Mutating a minibinder against a Stenotrophomonas DUF6573 family protein

Target sequence: MNSNTTPVNEHQAGDAAGFWDDADVIHVMTRANLIDDGSLIEVDDFARRVGFRFPLAISRAVWCELPDTSEQEARLFELLMLAKIAATTSAELDRAMGRPSGNRADFQFDGMDLYLHIGPGDCPKPVLTIMLQGED

Starting binder sequence: DELVLFLLRLLDELLEKVIEVIREKDVTSVRFGYERRPGGTTRFYLEATAKDKDGRESEPRRFELEFRPRRQ

Predicted structure:
Amino acid sequence: MNSNTTPVNEHQAGDAAGFWDDADVIHVMTRANLIDDGSLIEVDDFARRVGFRFPLAISRAVWCELPDTSEQEARLFELLMLAKIAATTSAELDRAMGRPSGNRADFQFDGMDLYLHIGPGDCPKPVLTIMLQGED
Amino acid sequence: DELVLFLLRLLDELLEKVIEVIREKDVTSVRFGYERRPGGTTRFYLEATAKDKDGRESEPRRFELEFRPRRQ
Repeated sequence: MNSNTTPVNEHQAGDAAGFWDDADVIHVMTRANLIDDGSLIEVDDFARRVGFRFPLAISRAVWCELPDTSEQEARLFELLMLAKIAATTSAELDRAMGRPSGNRADFQFDGMDLYLHIGPGDCPKPVLTIMLQGED
Repeated sequence: DELVLFLLRLLDELLEKVIEVIREKDVTSVRFGYERRPGGTTRFYLEATAKDKDGRESEPRRFELEFRPRRQ
């Protein structure tokens, strides 16, 4: 009858201290791995021209929503322009309200709900990622 | 090249307007949209929400700018 499955498989078990020491192969997807497998597409040259000061990638899902025509580059600049406006405004709003800087700015592009995230990549240096909302 | 210069100028103008709105209206959140429309025009919009002194959020207000890409 029912297809209920346990959400977590554990190969080893023990008390809390032993559990952590022996537990798992932890798979960590680095940003470099995501770029290498095409899950993130780097657009640093275009982003720099718009005024971003950190490396920037967009998710494959976002990339695939851009036209595959001669207009692709223009649409990418428009996307990055909107992301820049959203990021700058979010930072100014946080400052004006006296709250800590957020790490995310939301915006809508051709009916798609997107966001720009700032955070550490594989190194402590900040990197930027544009994704569909809910993709993470 | 001409498209990039146009977009950079547009970026500066839009940022200026957004900052003015934020500072004059006690805005607490903003949302941005950008869309191509039939007929070749493009629309940028800003939806802004403010809070009154009781902490209640206003209905969103939308500000729009419509423009046409450079001719020729």

All structures and binding effects described here came from computation, not from measurement.

1. For this binder, S29→I with R36→N was predicted to hinder binding. Binder S29 had only grazed target L93, whereas R36 had formed salt bridges with target E71 and E78. Losing a positive charge beside these acids was a plausible cause, but the mutant could not be placed reliably and neither mutation was tested alone.

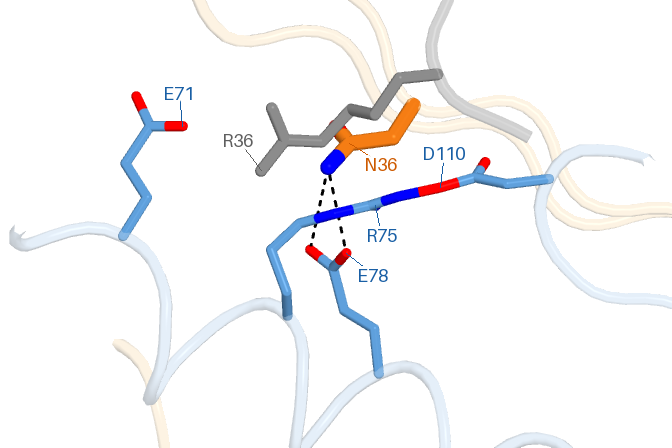
R36→N is shown with the old side chain in gray, the new one in orange, and target E71, R75, E78 and D110 in blue. The close-ups each come from a single predicted structure, whose polar contacts are dashed; the text goes by what most predictions agree on, which may be fewer bonds.

2. The predicted consequence of L8→F with I22→R was greatly weakened binding. In the binder's helix, L8 had rested against target V50, and I22 against target T89. A bulky ring or a long charged chain may have fitted these sites poorly, though no dependable model of the complex emerged to show it.

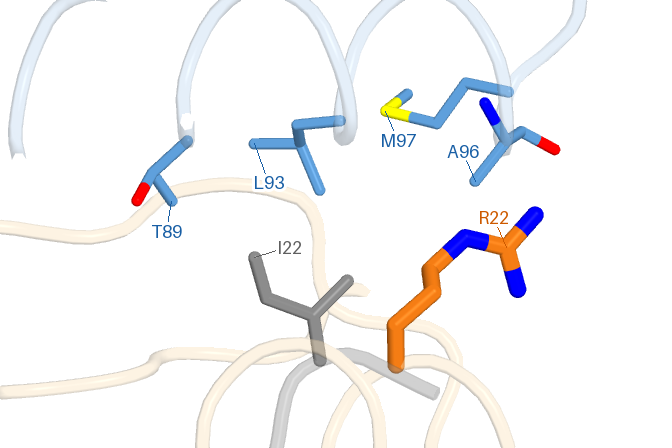
I22→R is shown near target T89, L93, A96 and M97, with the mutant laid onto the earlier design's pose.

3. With T42→I, the complex was expected to stay about as stable as before. On the binder's second strand, threonine had made no lasting target contact, and isoleucine only brushed target E78. Elsewhere, binder L11 reached target V50, while binder R36 lost its salt bridge to target E71. The starting design remained the current lead.

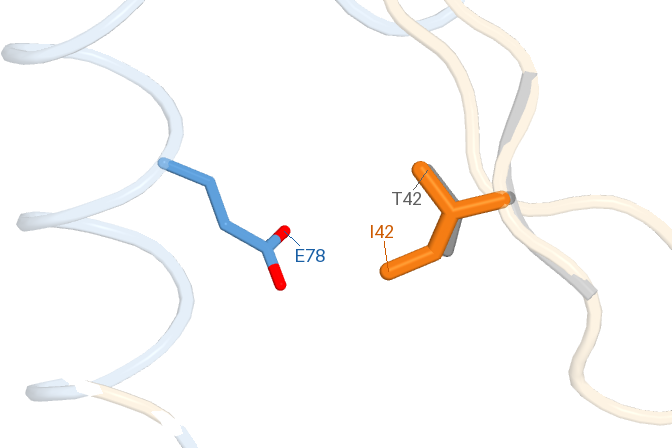
T42→I is shown beside target E78.

4. Binding under L10→F with R31→K was predicted to be impaired. Binder L10, in the helix, had leaned on target M81, while R31, on the first strand, had scarcely met target Q108. Both mutations kept their chemical class, and without a trustworthy bound structure the loss went unexplained.

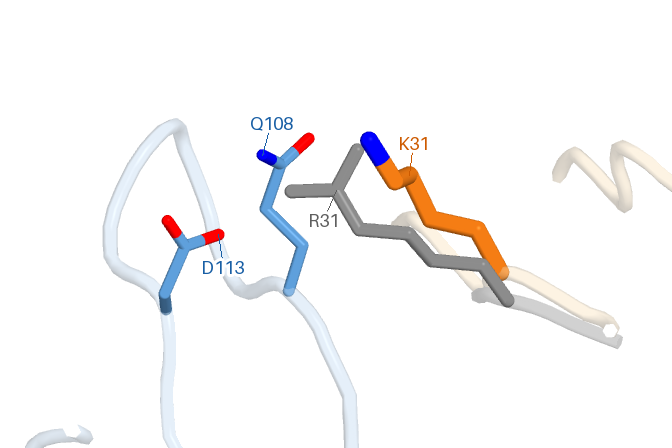
R31→K is shown near target Q108 and D113.

5. For this binder, A48→L was predicted to hinder binding severely. A48, on the binder's second strand, had no stable target contact, and the mutant's placement was uncertain. The larger side chain may have crowded the binder's own fold, an effect that interface contacts would not reveal.

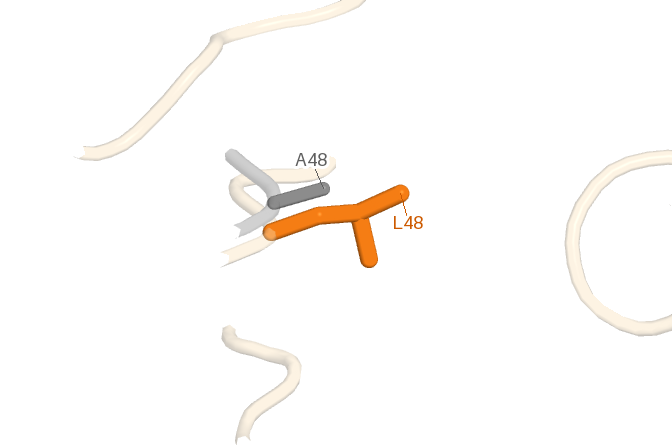
A48→L is shown with no target residue close enough to draw.

6. The computed consequence of V4→L with R23→Q was strengthened binding. Early in the binder's helix, the longer L4 kept target F77 and also reached R49. Binder Q23 gave up arginine's salt bridge to target E92 but removed a positive charge near target R95, and binder I22 lost contact with target T89. Added packing, reduced repulsion or both may have helped. This mutant became the current lead.

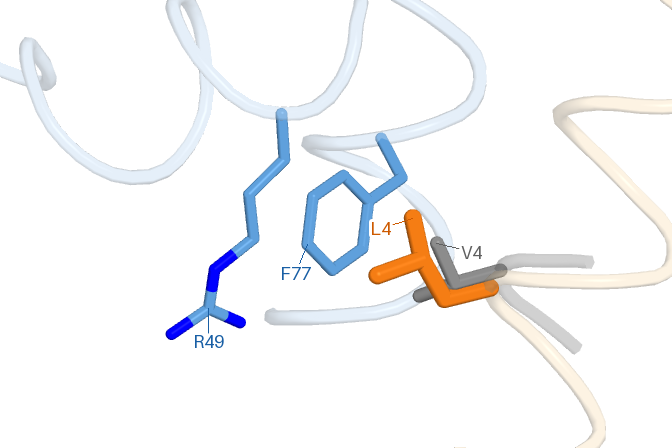
V4→L is shown with target R49 and F77.

7. Owing to F32→P, the modelled complex strengthened greatly. On the binder's first strand, phenylalanine had touched target I85, A86 and T89. Proline touched target L82, I85, A86 and F107 and retained the backbone hydrogen bond with Q108. Binder R31 gained contact with target D106 and a salt bridge to D113, although binder F44 lost target L82. Proline often disrupts strands because it lacks an amide hydrogen, but here its compact ring may have let the strand settle more snugly. The mutation was carried forward.

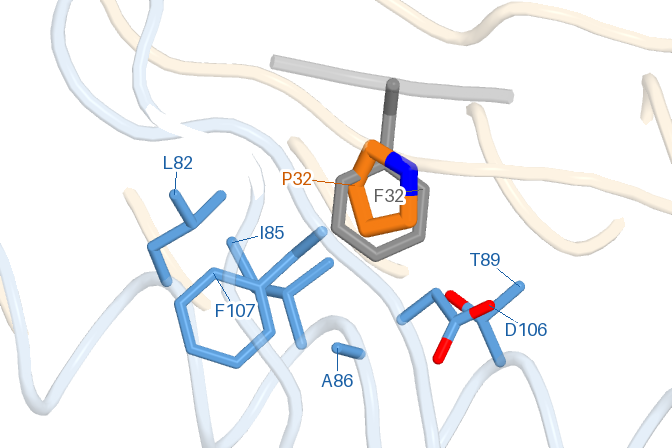
F32→P is shown among target L82, I85, A86, T89, D106 and F107.

8. Binding under R36→E was predicted to be badly impaired. This first-strand arginine had paired with target E71 and E78. Glutamate paired with target R75 instead and kept the backbone hydrogen bond to D110, but put a negative charge near target E78 and D110. One new salt bridge apparently could not compensate in so acidic a patch.

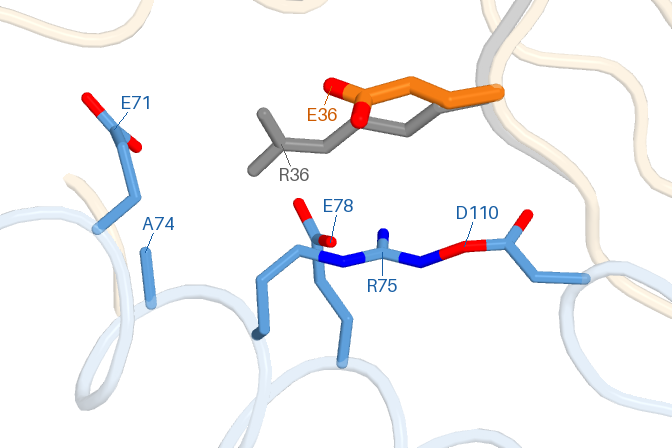
R36→E is shown with target E71, A74, R75, E78 and D110.

9. For this binder, L11→M with V30→A was predicted to help binding. In the helix, M11 met the same target residues as leucine had: M81, K84 and I85. On the first strand, A30 traded valine's packing against target T89 for glancing contact with T89 and L93, and binder V27 settled against target L93. Flexible methionine or smaller alanine may have eased the fit, and both joined the current lead.

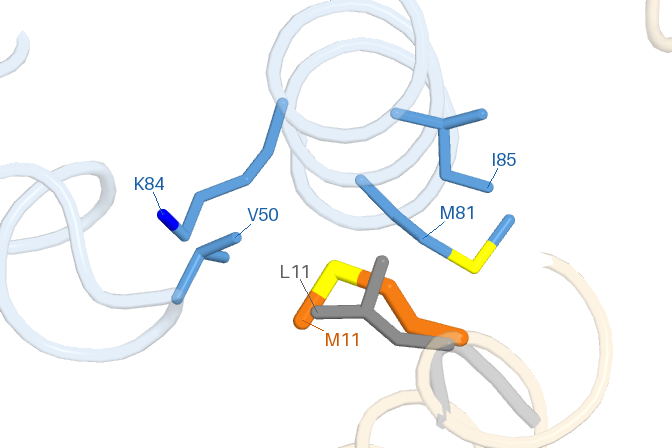
L11→M is shown with target V50, M81, K84 and I85.

10. The expected consequence of L15→Q with L46→F was much weaker binding. In the binder's helix, Q15 kept target T88 but lost I85. On the second strand, F46 pressed against target T89, which leucine had only skimmed, and binder R31 lost target Q108. Either reduced hydrophobic contact or crowding by the ring could have been responsible.

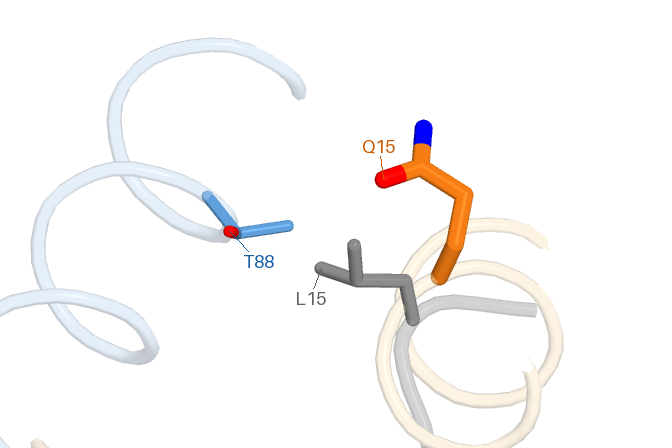
L15→Q is shown beside target T88, with the old binder laid onto the new pose.

11. Owing to L10→W with M11→I, the modelled complex weakened sharply. Binder W10 still touched target M81, but I11 kept only M81, losing target K84 and I85. Binder L7 and R31 also lost target E78 and Q108, respectively. Branched isoleucine may have lacked the reach of leucine or methionine, though tryptophan's bulk could also have shifted the helix.

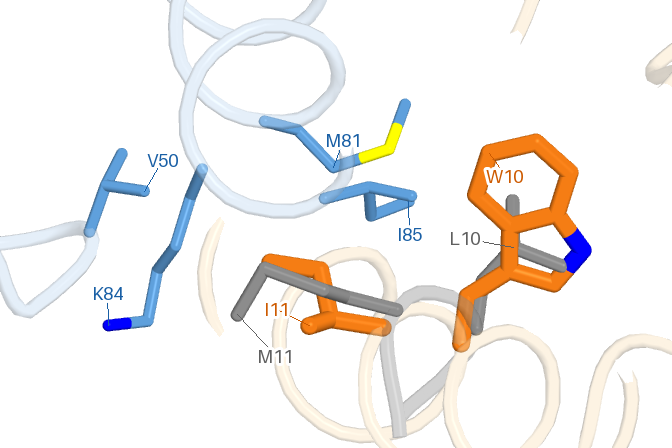
M11→I and L10→W are shown with target V50, M81, K84 and I85.

12. Binding under T42→I, now made in the current lead, was predicted to be preserved. Neither side chain held a steady target contact, consistent with a position peripheral to the interface. The mutation was not kept.

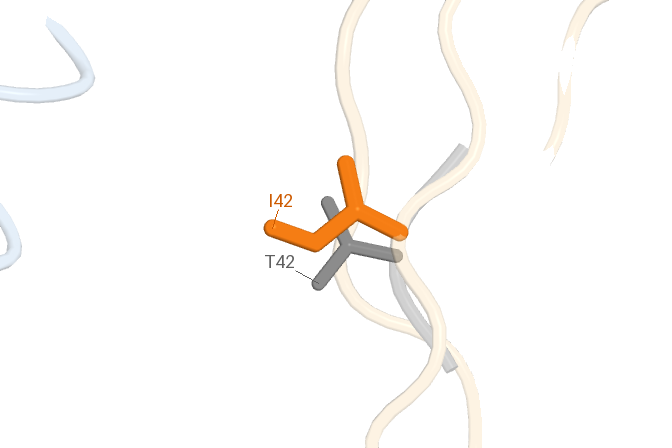
T42→I is shown with no target residue near enough to draw.

13. For this binder, Y45→W was computed to be binding-neutral. The second-strand tyrosine had hydrogen-bonded to target Q108. Tryptophan lay against that residue instead, while binder R31 lost contact with it. The exchange seemed roughly even, and the current lead stood.

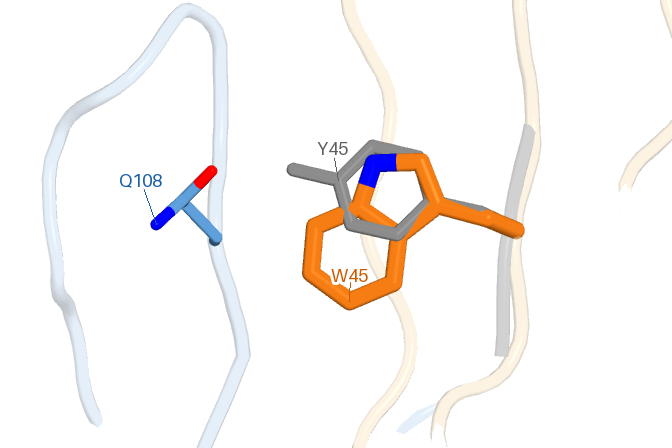
Y45→W is shown beside target Q108.

14. The predicted consequence of L15→Q with Y34→L was preserved binding. Binder Q15 this time kept target I85 and T88 and hydrogen-bonded to T88. On the first strand, L34 lost target E78 and M81 but retained L82 and F109. Binder I19 and P32 gained target T88 and T89, respectively. Glutamine was thus tolerable here, casting suspicion on L46→F, or that pairing, in mutant 10. Neither mutation was adopted.

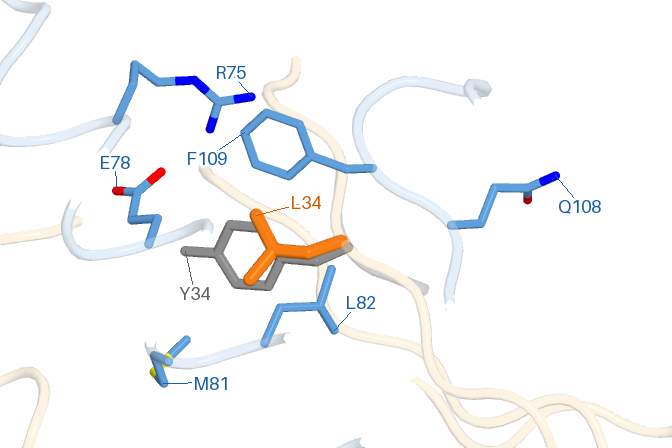
Y34→L is shown with target R75, E78, M81, L82, Q108 and F109.

15. With Y34→L alone, the complex was expected to hold about as well as before. Leucine again kept target L82 and F109 and the backbone hydrogen bonds with target Q108 and D110. Tyrosine's ring and its hydrogen bond to target E78 therefore appeared dispensable, although the current lead kept Y34.

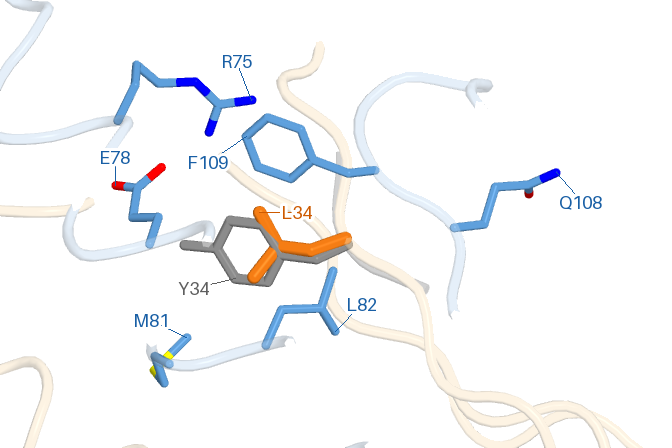
Y34→L is shown among target R75, E78, M81, L82, Q108 and F109.

16. Binding under Y34→D was predicted to be impaired. Aspartate gained a salt bridge to target R75 and further hydrogen bonds to the target backbone, but lost target M81 and F109 and sat near negatively charged E78. Binder P32 also lost target L82. Since leucine had been tolerated, this site seemed to value hydrophobic packing above added polar bonds.

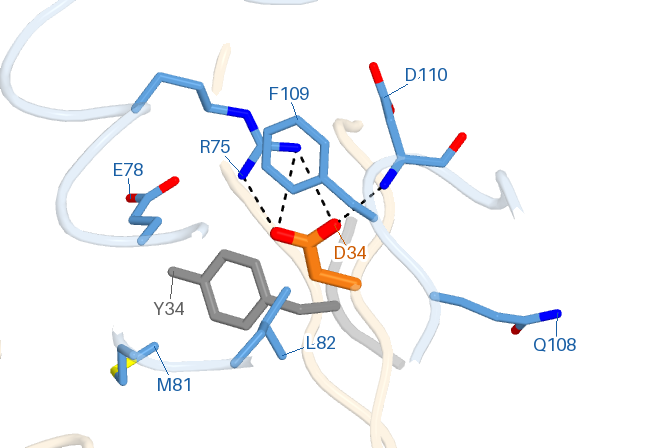
Y34→D is shown with target R75, E78, M81, L82, F109 and D110.

17. For this binder, T28→S with Y34→L was predicted to be binding-neutral. On the first strand, T28 had rested on target M97, whereas serine only grazed M97 and L93. Binder L34 behaved as before, and binder L10 and R31 lost target M81 and Q108, respectively. Threonine's methyl group seemed to matter little, and the current lead was unchanged.

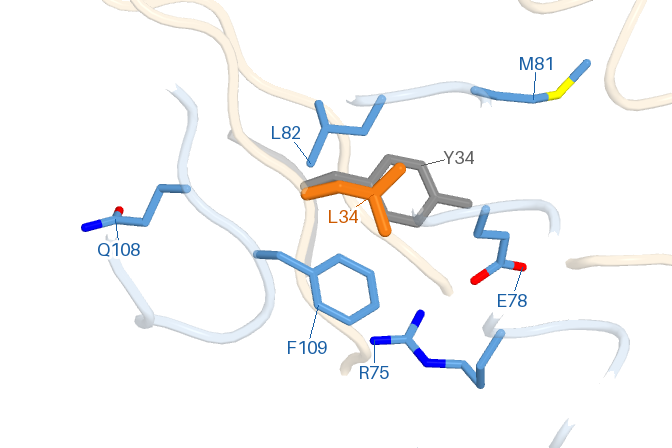
Y34→L is shown near target R75, E78, M81, L82, Q108 and F109.

18. The computed consequence of L8→V with Q72→D was preserved binding. In the binder's helix, the shorter V8 lost target V50 and only brushed R49, suggesting that the V50 contact was expendable. The binder's terminal residue 72 made no lasting target contact in either form. Neither mutation was kept.

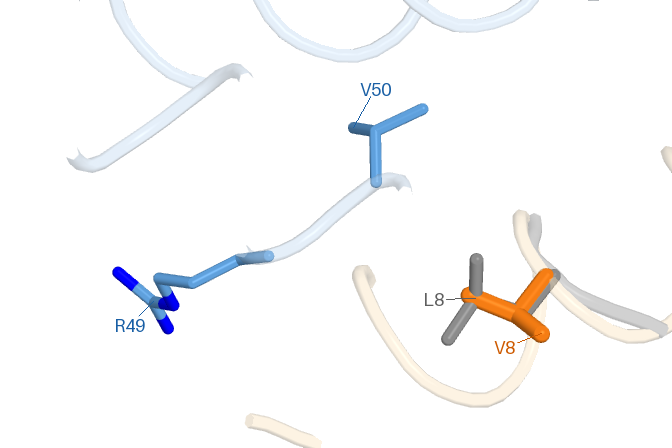
L8→V is shown with target R49 and V50.

The best design was mutant 9, which carried V4→L, L11→M, R23→Q, V30→A and F32→P. It had a confidently modelled interface and was predicted to bind far better than the starting design.

Final binder sequence: DELLLFLLRLMDELLEKVIEVIQEKDVTSARPGYERRPGGTTRFYLEATAKDKDGRESEPRRFELEFRPRRQ

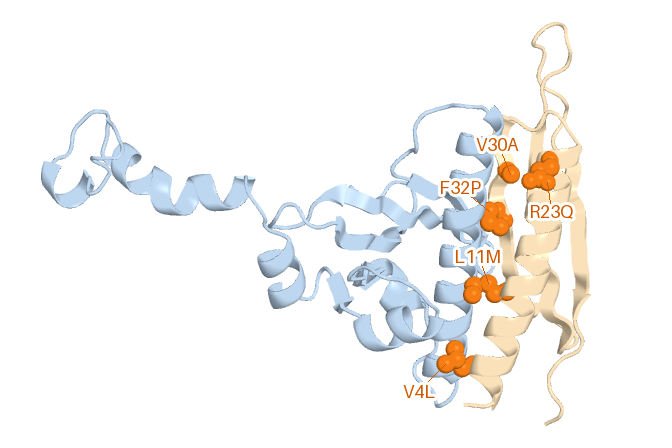
The final complex is shown with the target in pale blue, the binder in pale orange and the mutated side chains as orange spheres.

The predictions favored a hydrophobic face on the binder's helix, with L4, L7, M11, L14, L15, V18 and I22 running along the target from F77 to L93. At binder position 11, methionine or leucine reached target M81, K84 and I85.

They also favored a first strand joined by backbone hydrogen bonds to target Q108 and D110. Along it, the preferred binder residues were compact proline at 32, the only single mutation shown to bring a large predicted gain, tyrosine or leucine at 34 against target L82 and F109, and positively charged arginine at 36 facing target E71 and E78. Binder R31 added a salt bridge to target D113, while binder positions 28, 42, 45 and 72 tolerated the changes tried.

The predictions disfavored negative charge at binder positions 34 and 36, and leucine in place of the small A48. Aromatic residues at 8, 10 or 46, isoleucine at 11 and arginine at 22 also warranted caution, although each was tested only alongside another mutation.